# Mutating a minibinder against the copper chaperone CopZ

Target sequence: MIGIFRTNINTTQDKINVLEAISASFNVATCSIDMEDCDKVLRIVAQTQPIEETAVIKLVQHMGYQCTVLE

Starting binder sequence: SNYLKVDVSEVEEFMDSDILIAFRAAVEENGGLSRKEIKVFARYFLRKIESGKLSEEERKRLKKIYDRFMRALQ

Modelled complex:
């Protein structure tokens, strides 16, 4: 299962900063933000164990962005 | 349960590499895509179809995949 989140991340530098923070905080195989998507979708593939969605949301919110689980 | 089975080889040529990695992982985890995953990847495919960057033959192939995803959401 991959983690999929709606965000309002809106610059390339903010994308880079958020992806670096996620990679430093979680054991991810990969993560990406689709900046062309209307919801700036953040996708996270865990390396070994599922990533806690709440922890991702808190991290991204502490950096100053909206973040919710995509439903 | 209600996962859409997808052959990754049918779609991989249309996908950016980072998104393809996420797509493959989603398909492999449960043998198919969940409803949330279908919605997200269908929206991505529609953007590719509408981009004007695909040949007519490529667009037709991706449109068939998109329509299959949309039917699965009903």
């Amino acid at each position: 299962m991959i983690g999929i989140f709606r965000t309002n991340i809106n610059t390339t530098q903010d994308k880079i900063n958020v992806l670096e923070a996620i990679s430093a905080s979680f054991n991810v195989a990969t993560c990406s933000i689709d900046m062309e998507d209307c919801d700036k979708v953040l996708r996270i593939v865990a390396q070994t164990q599922p990533i806690e969605e709440t922890a991702v949301i808190k991290l991204v919110q502490h950096m100053g962005y909206q973040c919710t689980v995509l439903e | 349960s209600n996962y859409l089975k997808v052959d990754v080889s049918e779609v991989e040529e249309f996908m950016d590499s980072d998104i393809l990695i996420a797509f493959r992982a989603a398909v492999e985890e449960n043998g198919g895509l969940s409803r949330k995953e279908i919605k997200v990847f269908a929206r991505y495919f529609l953007r590719k179809i509408e981009s004007g960057k695909l040949s007519e033959e490529e667009r037709k192939r991706l449109k068939k995949i998109y329509d299959r995803f949309m039917r699965a959401l009903q």

The target was the copper chaperone CopZ from Chitinophaga, or possibly one domain of it, and the binder was a helical minibinder of 74 residues. All structures were computed, and so was every verdict on whether a mutation strengthened, weakened or preserved binding; nothing was measured.

The site lay mostly on the target's strands and adjoining loops. Target M1, I2, I4, V41, V45, V69 and L70 offered nonpolar surface, while target D34, E36, D37 and D39 formed an acidic patch near the target's positively charged R43. The binder met this surface with helices 2 and 3. Both chains had an arginine at position 43.

## A26->S

Binder A26, in helix 2, rested against target I2. Replacing it with serine was predicted to be neutral, and the starting design was retained. The serine only grazed I2, suggesting that this small contact tolerated some loosening.

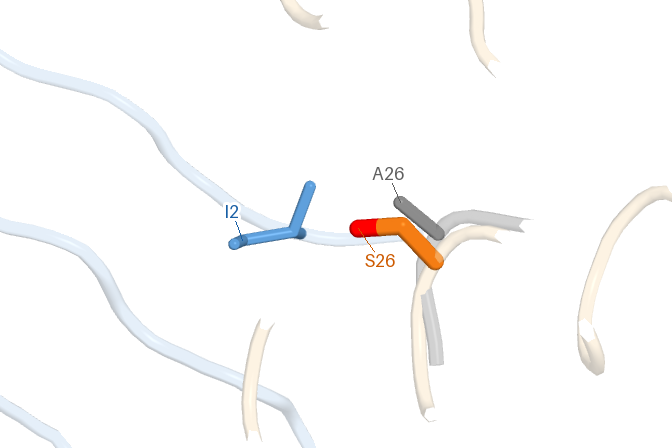
Binder A26->S beside target I2, with the old side chain in gray, the new one in orange and the target residue in blue. These views use one predicted model apiece and draw its polar contacts as dashes; some don't hold up in repeat predictions, and the text doesn't count them.

## S34->M and K36->R

Binder S34 sat in a loop without lasting target contact, while K36, in helix 3, lay against target I4. Together the mutations left predicted binding about the same and were not kept. The methionine found no steady partner, the arginine formed a salt bridge with target E53, and binder E37 came against target I4. The rearranged contacts may have been worth about as much as the old ones.

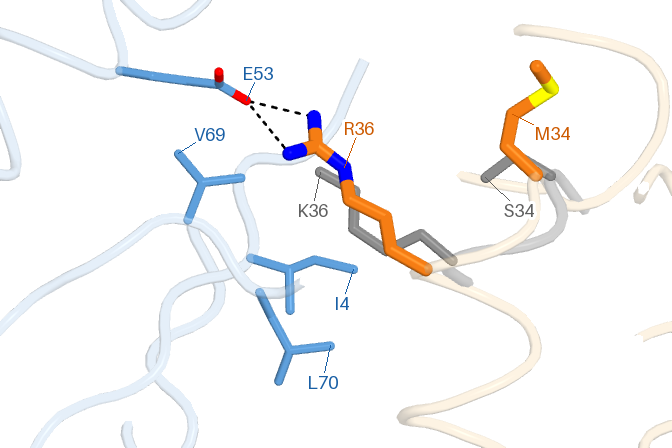
Binder S34->M and K36->R, with target I4, E53, V69 and L70.

## E29->Q and R61->K

Binder E29, in helix 2, touched target M1 and hydrogen-bonded to its backbone; binder R61, in helix 4, had no regular target contact. The predicted effect was neutral, so the starting design stood. Glutamine preserved both interactions with M1, probably because a backbone hydrogen bond needs no charge, and the lysine remained unengaged.

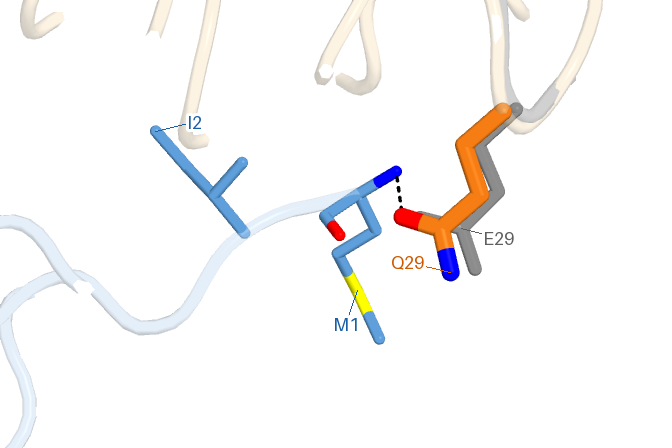
Binder E29->Q near target M1 and I2.

## A25->Q

Binder A25, in helix 2, sat against target V45. The glutamine mutant was predicted to bind worse and was set aside. It could not be placed reliably on the target, perhaps because a long polar side chain did not fit where a methyl group had met valine.

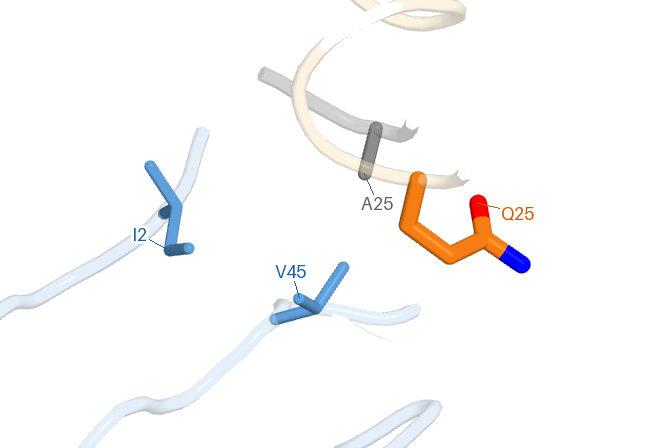
Binder A25->Q with target I2 and V45.

## K36->E and R43->M

In helix 3, binder K36 touched target I4, while binder R43 formed salt bridges with target D37 and D39 and leaned on target C38. The pair of mutations was predicted to be strongly deleterious. No dependable bound arrangement emerged. Losing positive charge opposite an acidic surface was a plausible cause, although the blame could not be divided between the mutations.

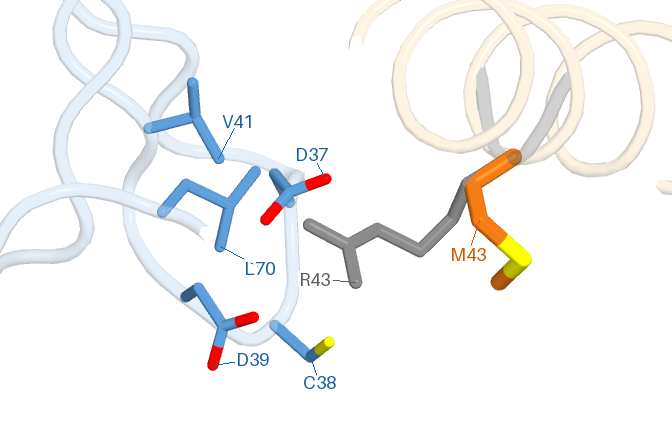
Binder R43->M, laid onto the earlier design's pose, with target D37, C38 and D39.

## I21->R and R43->K

Binder I21, in helix 2, contacted target T30, and binder R43 paired with target D37 and D39. This mutant was predicted to bind far worse than the starting design. Its position on the target was uncertain. Lysine keeps arginine's charge but lacks its broad hydrogen-bonding head, which may have mattered; equally, the new arginine at position 21 may have fitted poorly.

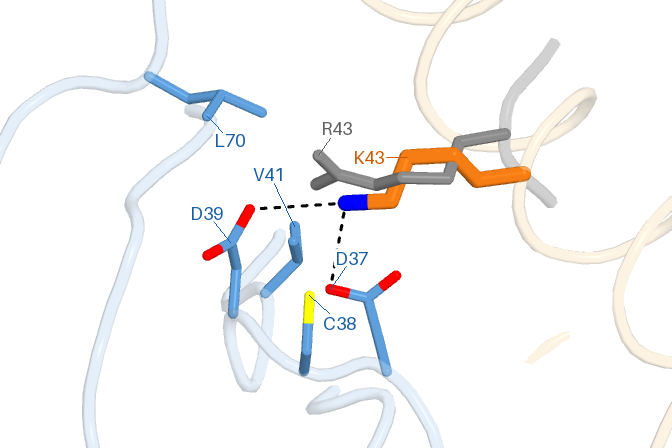
Binder R43->K facing target D37, C38 and D39.

## V40->Y

Binder V40, in helix 3, nestled against target I4 and L70. With tyrosine, the predicted effect was large and positive, and this mutant became the best design so far.

Y40 kept those contacts, extended to target D34, V41 and R43, and hydrogen-bonded to target D34 and R43. Tyrosine appeared to suit the boundary between nonpolar and charged surface: its ring covered hydrophobic side chains, while its hydroxyl offered polar interactions that valine could not.

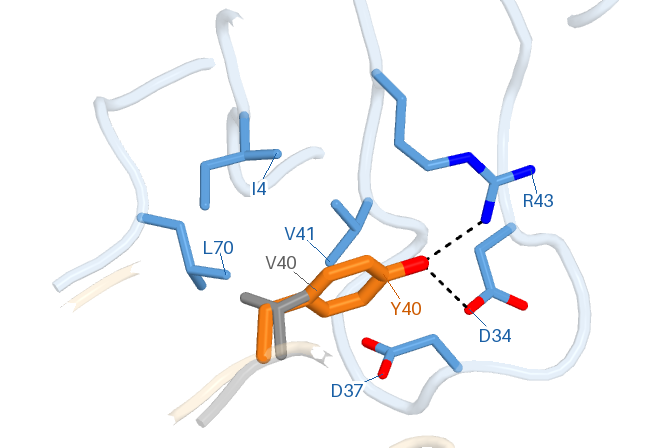
Binder V40->Y among target I4, D34, V41, R43 and L70.

## I19->E and K36->R

In the design carrying Y40, binder I19 of helix 2 lay against target R43, and binder K36 against target I4. The double mutant was predicted to bind worse and was dropped.

Both new residues nevertheless formed salt bridges, E19 with target R43 and R36 with target E53, and R36 also touched target V69 and L70. Meanwhile, binder D18 shifted from target S32 to T30, binder A25 left target V45, and binder Y40 lost its hydrogen bond to target D34. These disturbances may have outweighed the added charge pairs.

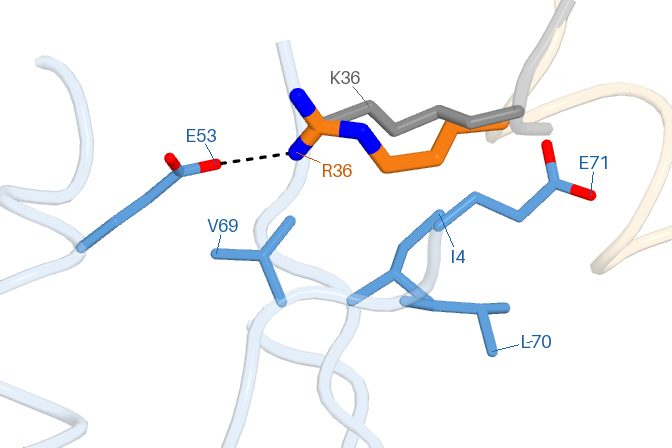
Binder K36->R with target I4, E53, V69 and L70.

## Y40->E and R47->M

Binder Y40 spanned the target's nonpolar and charged surfaces, and binder R47, further along helix 3, formed salt bridges with target D34, E36 and D37. Mutating both had a strongly negative predicted effect. The complex could not be modelled with confidence. Loss of the ring, loss of the salt bridges and a new negative charge near the acidic patch could each have contributed.

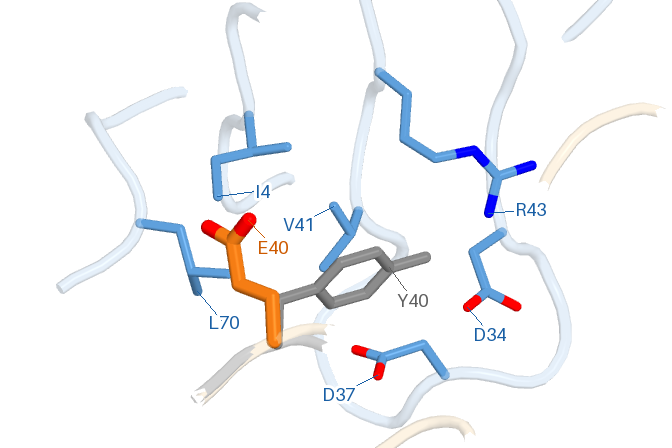
Binder Y40->E, superimposed on the earlier design's pose, with target I4, D34, V41, R43 and L70.

## R47->L

Here binder R47, the partner of target D34, E36 and D37, was changed alone. Leucine was predicted to be highly deleterious, so the arginine stayed. No convincing binding mode was found, presumably because a shorter, uncharged side chain could not satisfy the clustered carboxylates.

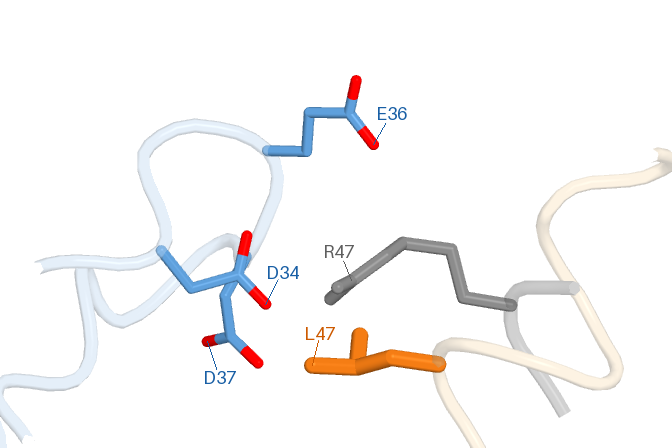
Binder R47->L opposite target D34, E36 and D37.

## Y40->W

Binder Y40 covered target I4, V41 and L70 and hydrogen-bonded to target D34 and R43. The tryptophan mutant was predicted to bind far worse than the best design so far. Its placement was too uncertain to interpret, but a bulkier ring without the hydroxyl seemed a poor substitute for tyrosine.

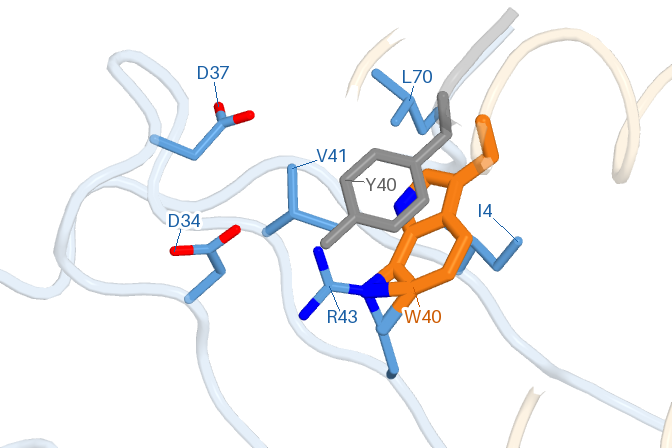
Binder Y40->W with target I4, D34, V41, R43 and L70.

## Y44->K

Binder Y44, in helix 3, only brushed target D34. The predicted effect of lysine was large and negative, and it was not kept.

K44 formed salt bridges with target D34 and D37, but binder D18, I19 and R43 lost their respective contacts with target S32, R43 and C38. The tyrosine may have supported the binder's own packing or its angle on the target, a role that its slight direct contact would not reveal.

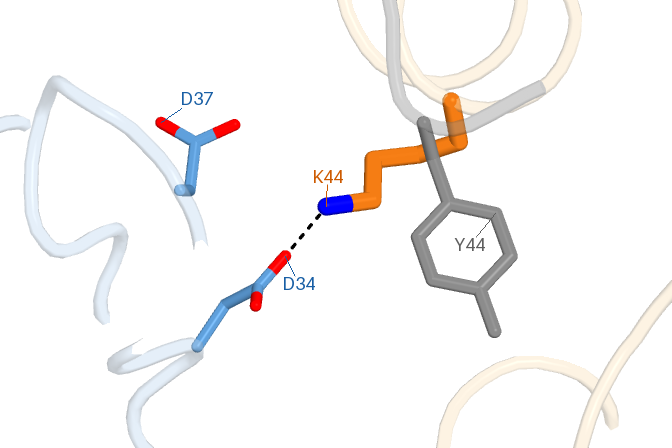
Binder Y44->K near target D34 and D37.

## A22->G

Binder A22, in helix 2, touched target R43. Glycine made little difference to predicted binding and was not carried forward.

G22 only skimmed target T30, R43 and V45. Binder D18 and E37 gained salt bridges with target K15 and R43, respectively, and binder F41 met target R43. Other interactions disappeared, including the hydrogen bond between binder Y40 and target R43, so gains and losses may have cancelled.

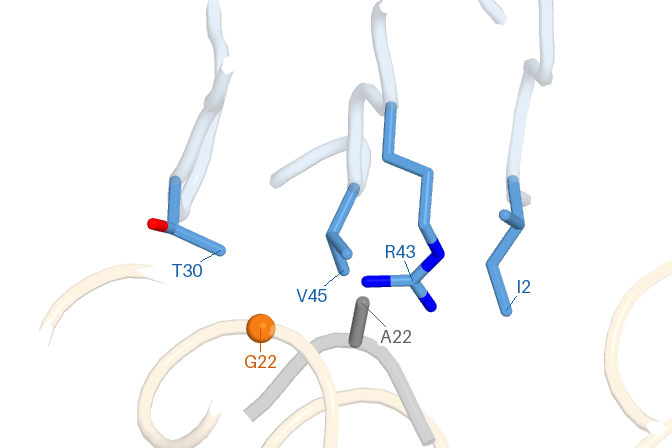
Binder A22->G with target T30, R43 and V45.

## E29->Q and K36->R

Binder E29 hydrogen-bonded to the backbone of target M1, and binder K36 rested on target I4. With both mutations added to the Y40 design, the binder was predicted to bind better, making this the best design so far.

Q29 held on to target M1, while R36 formed salt bridges with target E53 and E71 and touched target V69. Binder E37 gained contact with target M1, and binder R43 left target C38. The arginine's reach toward the target glutamates offered a plausible explanation, but neither mutation was tested alone, and both had appeared in earlier pairs without predicted benefit.

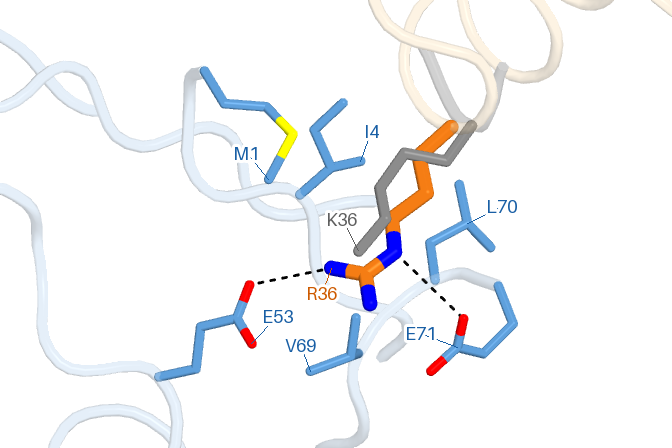
Binder K36->R among target I4, E53, V69 and E71.

## E37->Q

Binder E37, in helix 3, now lay against target M1, I2 and I4 and hydrogen-bonded to the backbone of I2. Glutamine was predicted to be deleterious, and glutamate was retained.

Q37 scarcely reached target I2 and I4. The hydrogen bond from binder Q29 moved from the backbone of target M1 to that of I2, and binder Y40 lost target I4. A carboxylate is a stronger hydrogen-bond acceptor than an amide and may have anchored the start of the target chain more firmly.

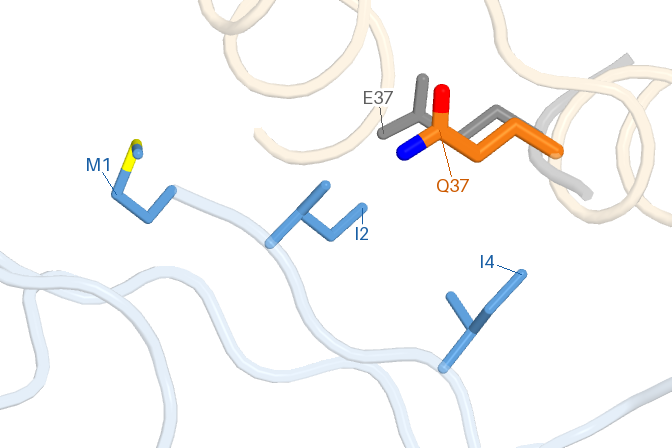
Binder E37->Q beside target M1, I2 and I4.

## I21->H

Binder I21 leaned on target T30. Histidine was predicted to be neutral, leaving the best design so far unchanged. It maintained that contact, suggesting that this position did not require a purely hydrophobic side chain. Binder R43 also approached the like-charged target R6, with no evident net cost.

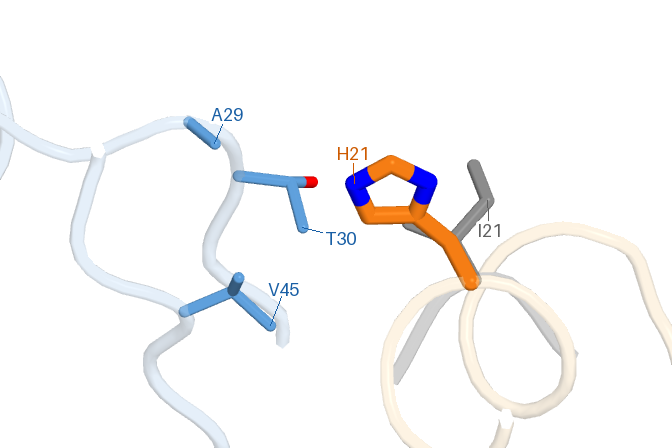
Binder I21->H with target A29, T30 and V45.

## Y40->L

Binder Y40 combined nonpolar packing with hydrogen bonds to target D34 and R43. With leucine in its place, the design was predicted to bind far worse, so tyrosine stayed.

L40 still touched target I4, V41 and R43, but missed target D34 and L70 and made no hydrogen bonds. Binder A26, R36 and E37 also lost packing contacts. Hydrophobicity alone apparently could not replace tyrosine's length and polar tip.

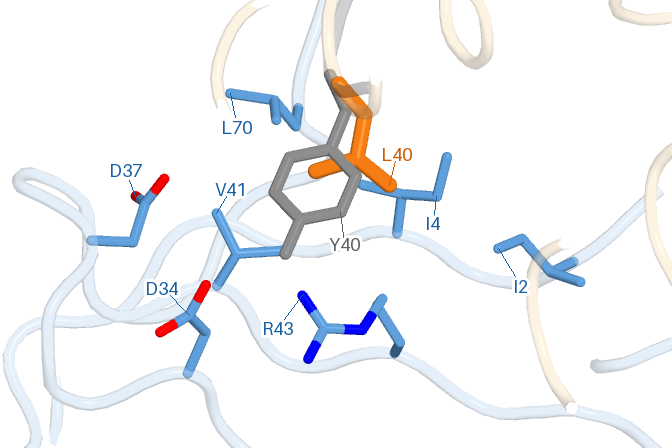
Binder Y40->L among target I4, D34, V41, R43 and L70.

## I19->A

Binder I19 pressed against target R43. Shortening it to alanine was predicted to be beneficial, and the mutant became the best design so far.

A19 made only marginal contact with target R43, while binder K39 gained contact with target E71. The contacts did not clearly explain the gain. A small neutral residue may have left the target arginine better placed beside binder Y40 than isoleucine or the earlier glutamate did.

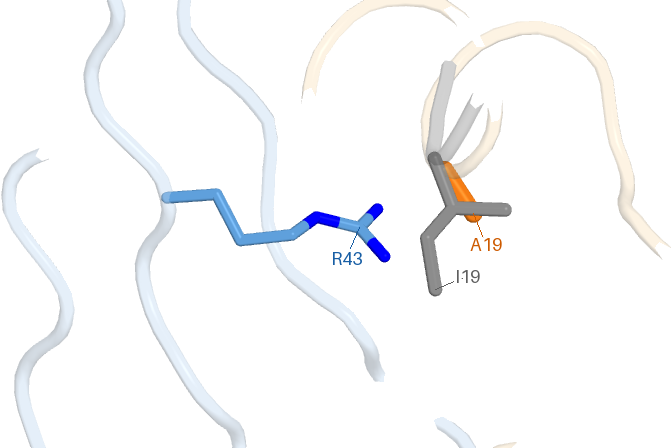
Binder I19->A next to target R43.

## Y40->W alongside A19, Q29 and R36

Binder Y40, still touching target I4, V41 and L70 and hydrogen-bonded to target D34 and R43, was changed to tryptophan in the updated design. The predicted effect was strongly negative, and the mutation was discarded.

W40 lay against target I2, I4 and L70 and hydrogen-bonded to the backbone of L70, abandoning target D34 and R43. Binder S34 and E37 lost contact with target M1, binder E37 lost its hydrogen bond to target I2, and binder R47 neared the like-charged target R43. The larger ring seemed to fit only by disturbing the surrounding interface.

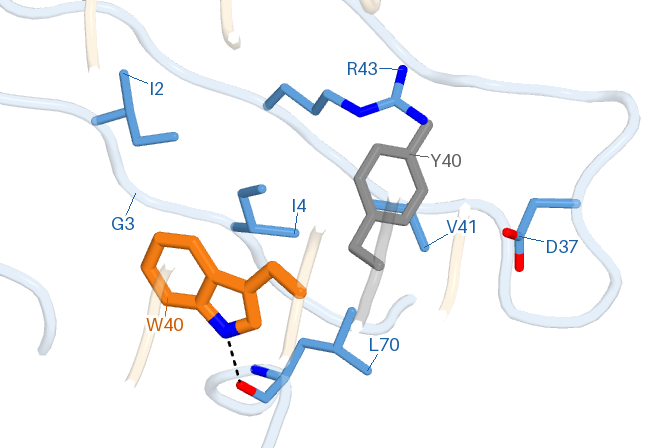
Binder Y40->W with target I2, I4, V41, R43 and L70.

## The final design

The best design overall carried I19->A, E29->Q, K36->R and V40->Y. It was predicted to bind far better than the starting design, and its interface was modelled with confidence.

Final binder sequence: SNYLKVDVSEVEEFMDSDALIAFRAAVEQNGGLSRREIKYFARYFLRKIESGKLSEEERKRLKKIYDRFMRALQ

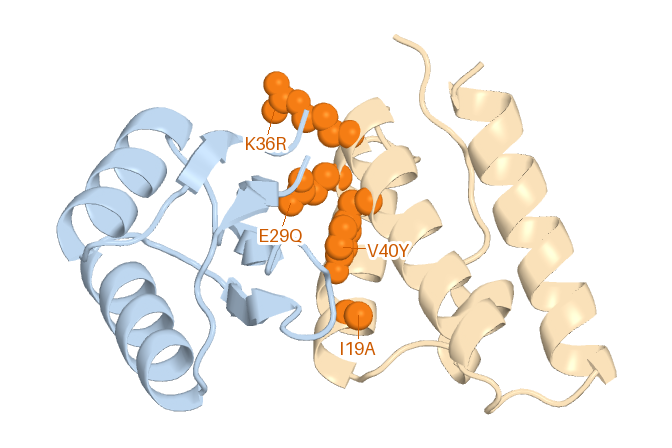
The whole final complex, with the target in pale blue, the binder in pale orange and the side chains that differ from the start as orange spheres.

## What CopZ wanted from a binder

Above all, the predictions favored tyrosine at binder position 40, packing against target I4, V41 and L70 and hydrogen-bonding to target D34 and R43. Valine, leucine and tryptophan all fell far short. They also favored binder arginines facing the acidic patch, with direct evidence for R47 and evidence only from double mutants for R43.

Around this center, the predictions favored binder E37 against the backbone of target I2, and binder Q29 and R36 as a pair, engaging target M1 and E53. Helix 2 did best with alanine at positions 19 and 25, and it tolerated histidine at 21, glycine at 22 and serine at 26.

The changes to avoid, by these predictions, were removing positive charge opposite the acidic patch, crowding target V45 with a long polar side chain, and replacing binder Y44 with lysine. New salt bridges were no guarantee of better predicted binding when existing contacts were lost along the way.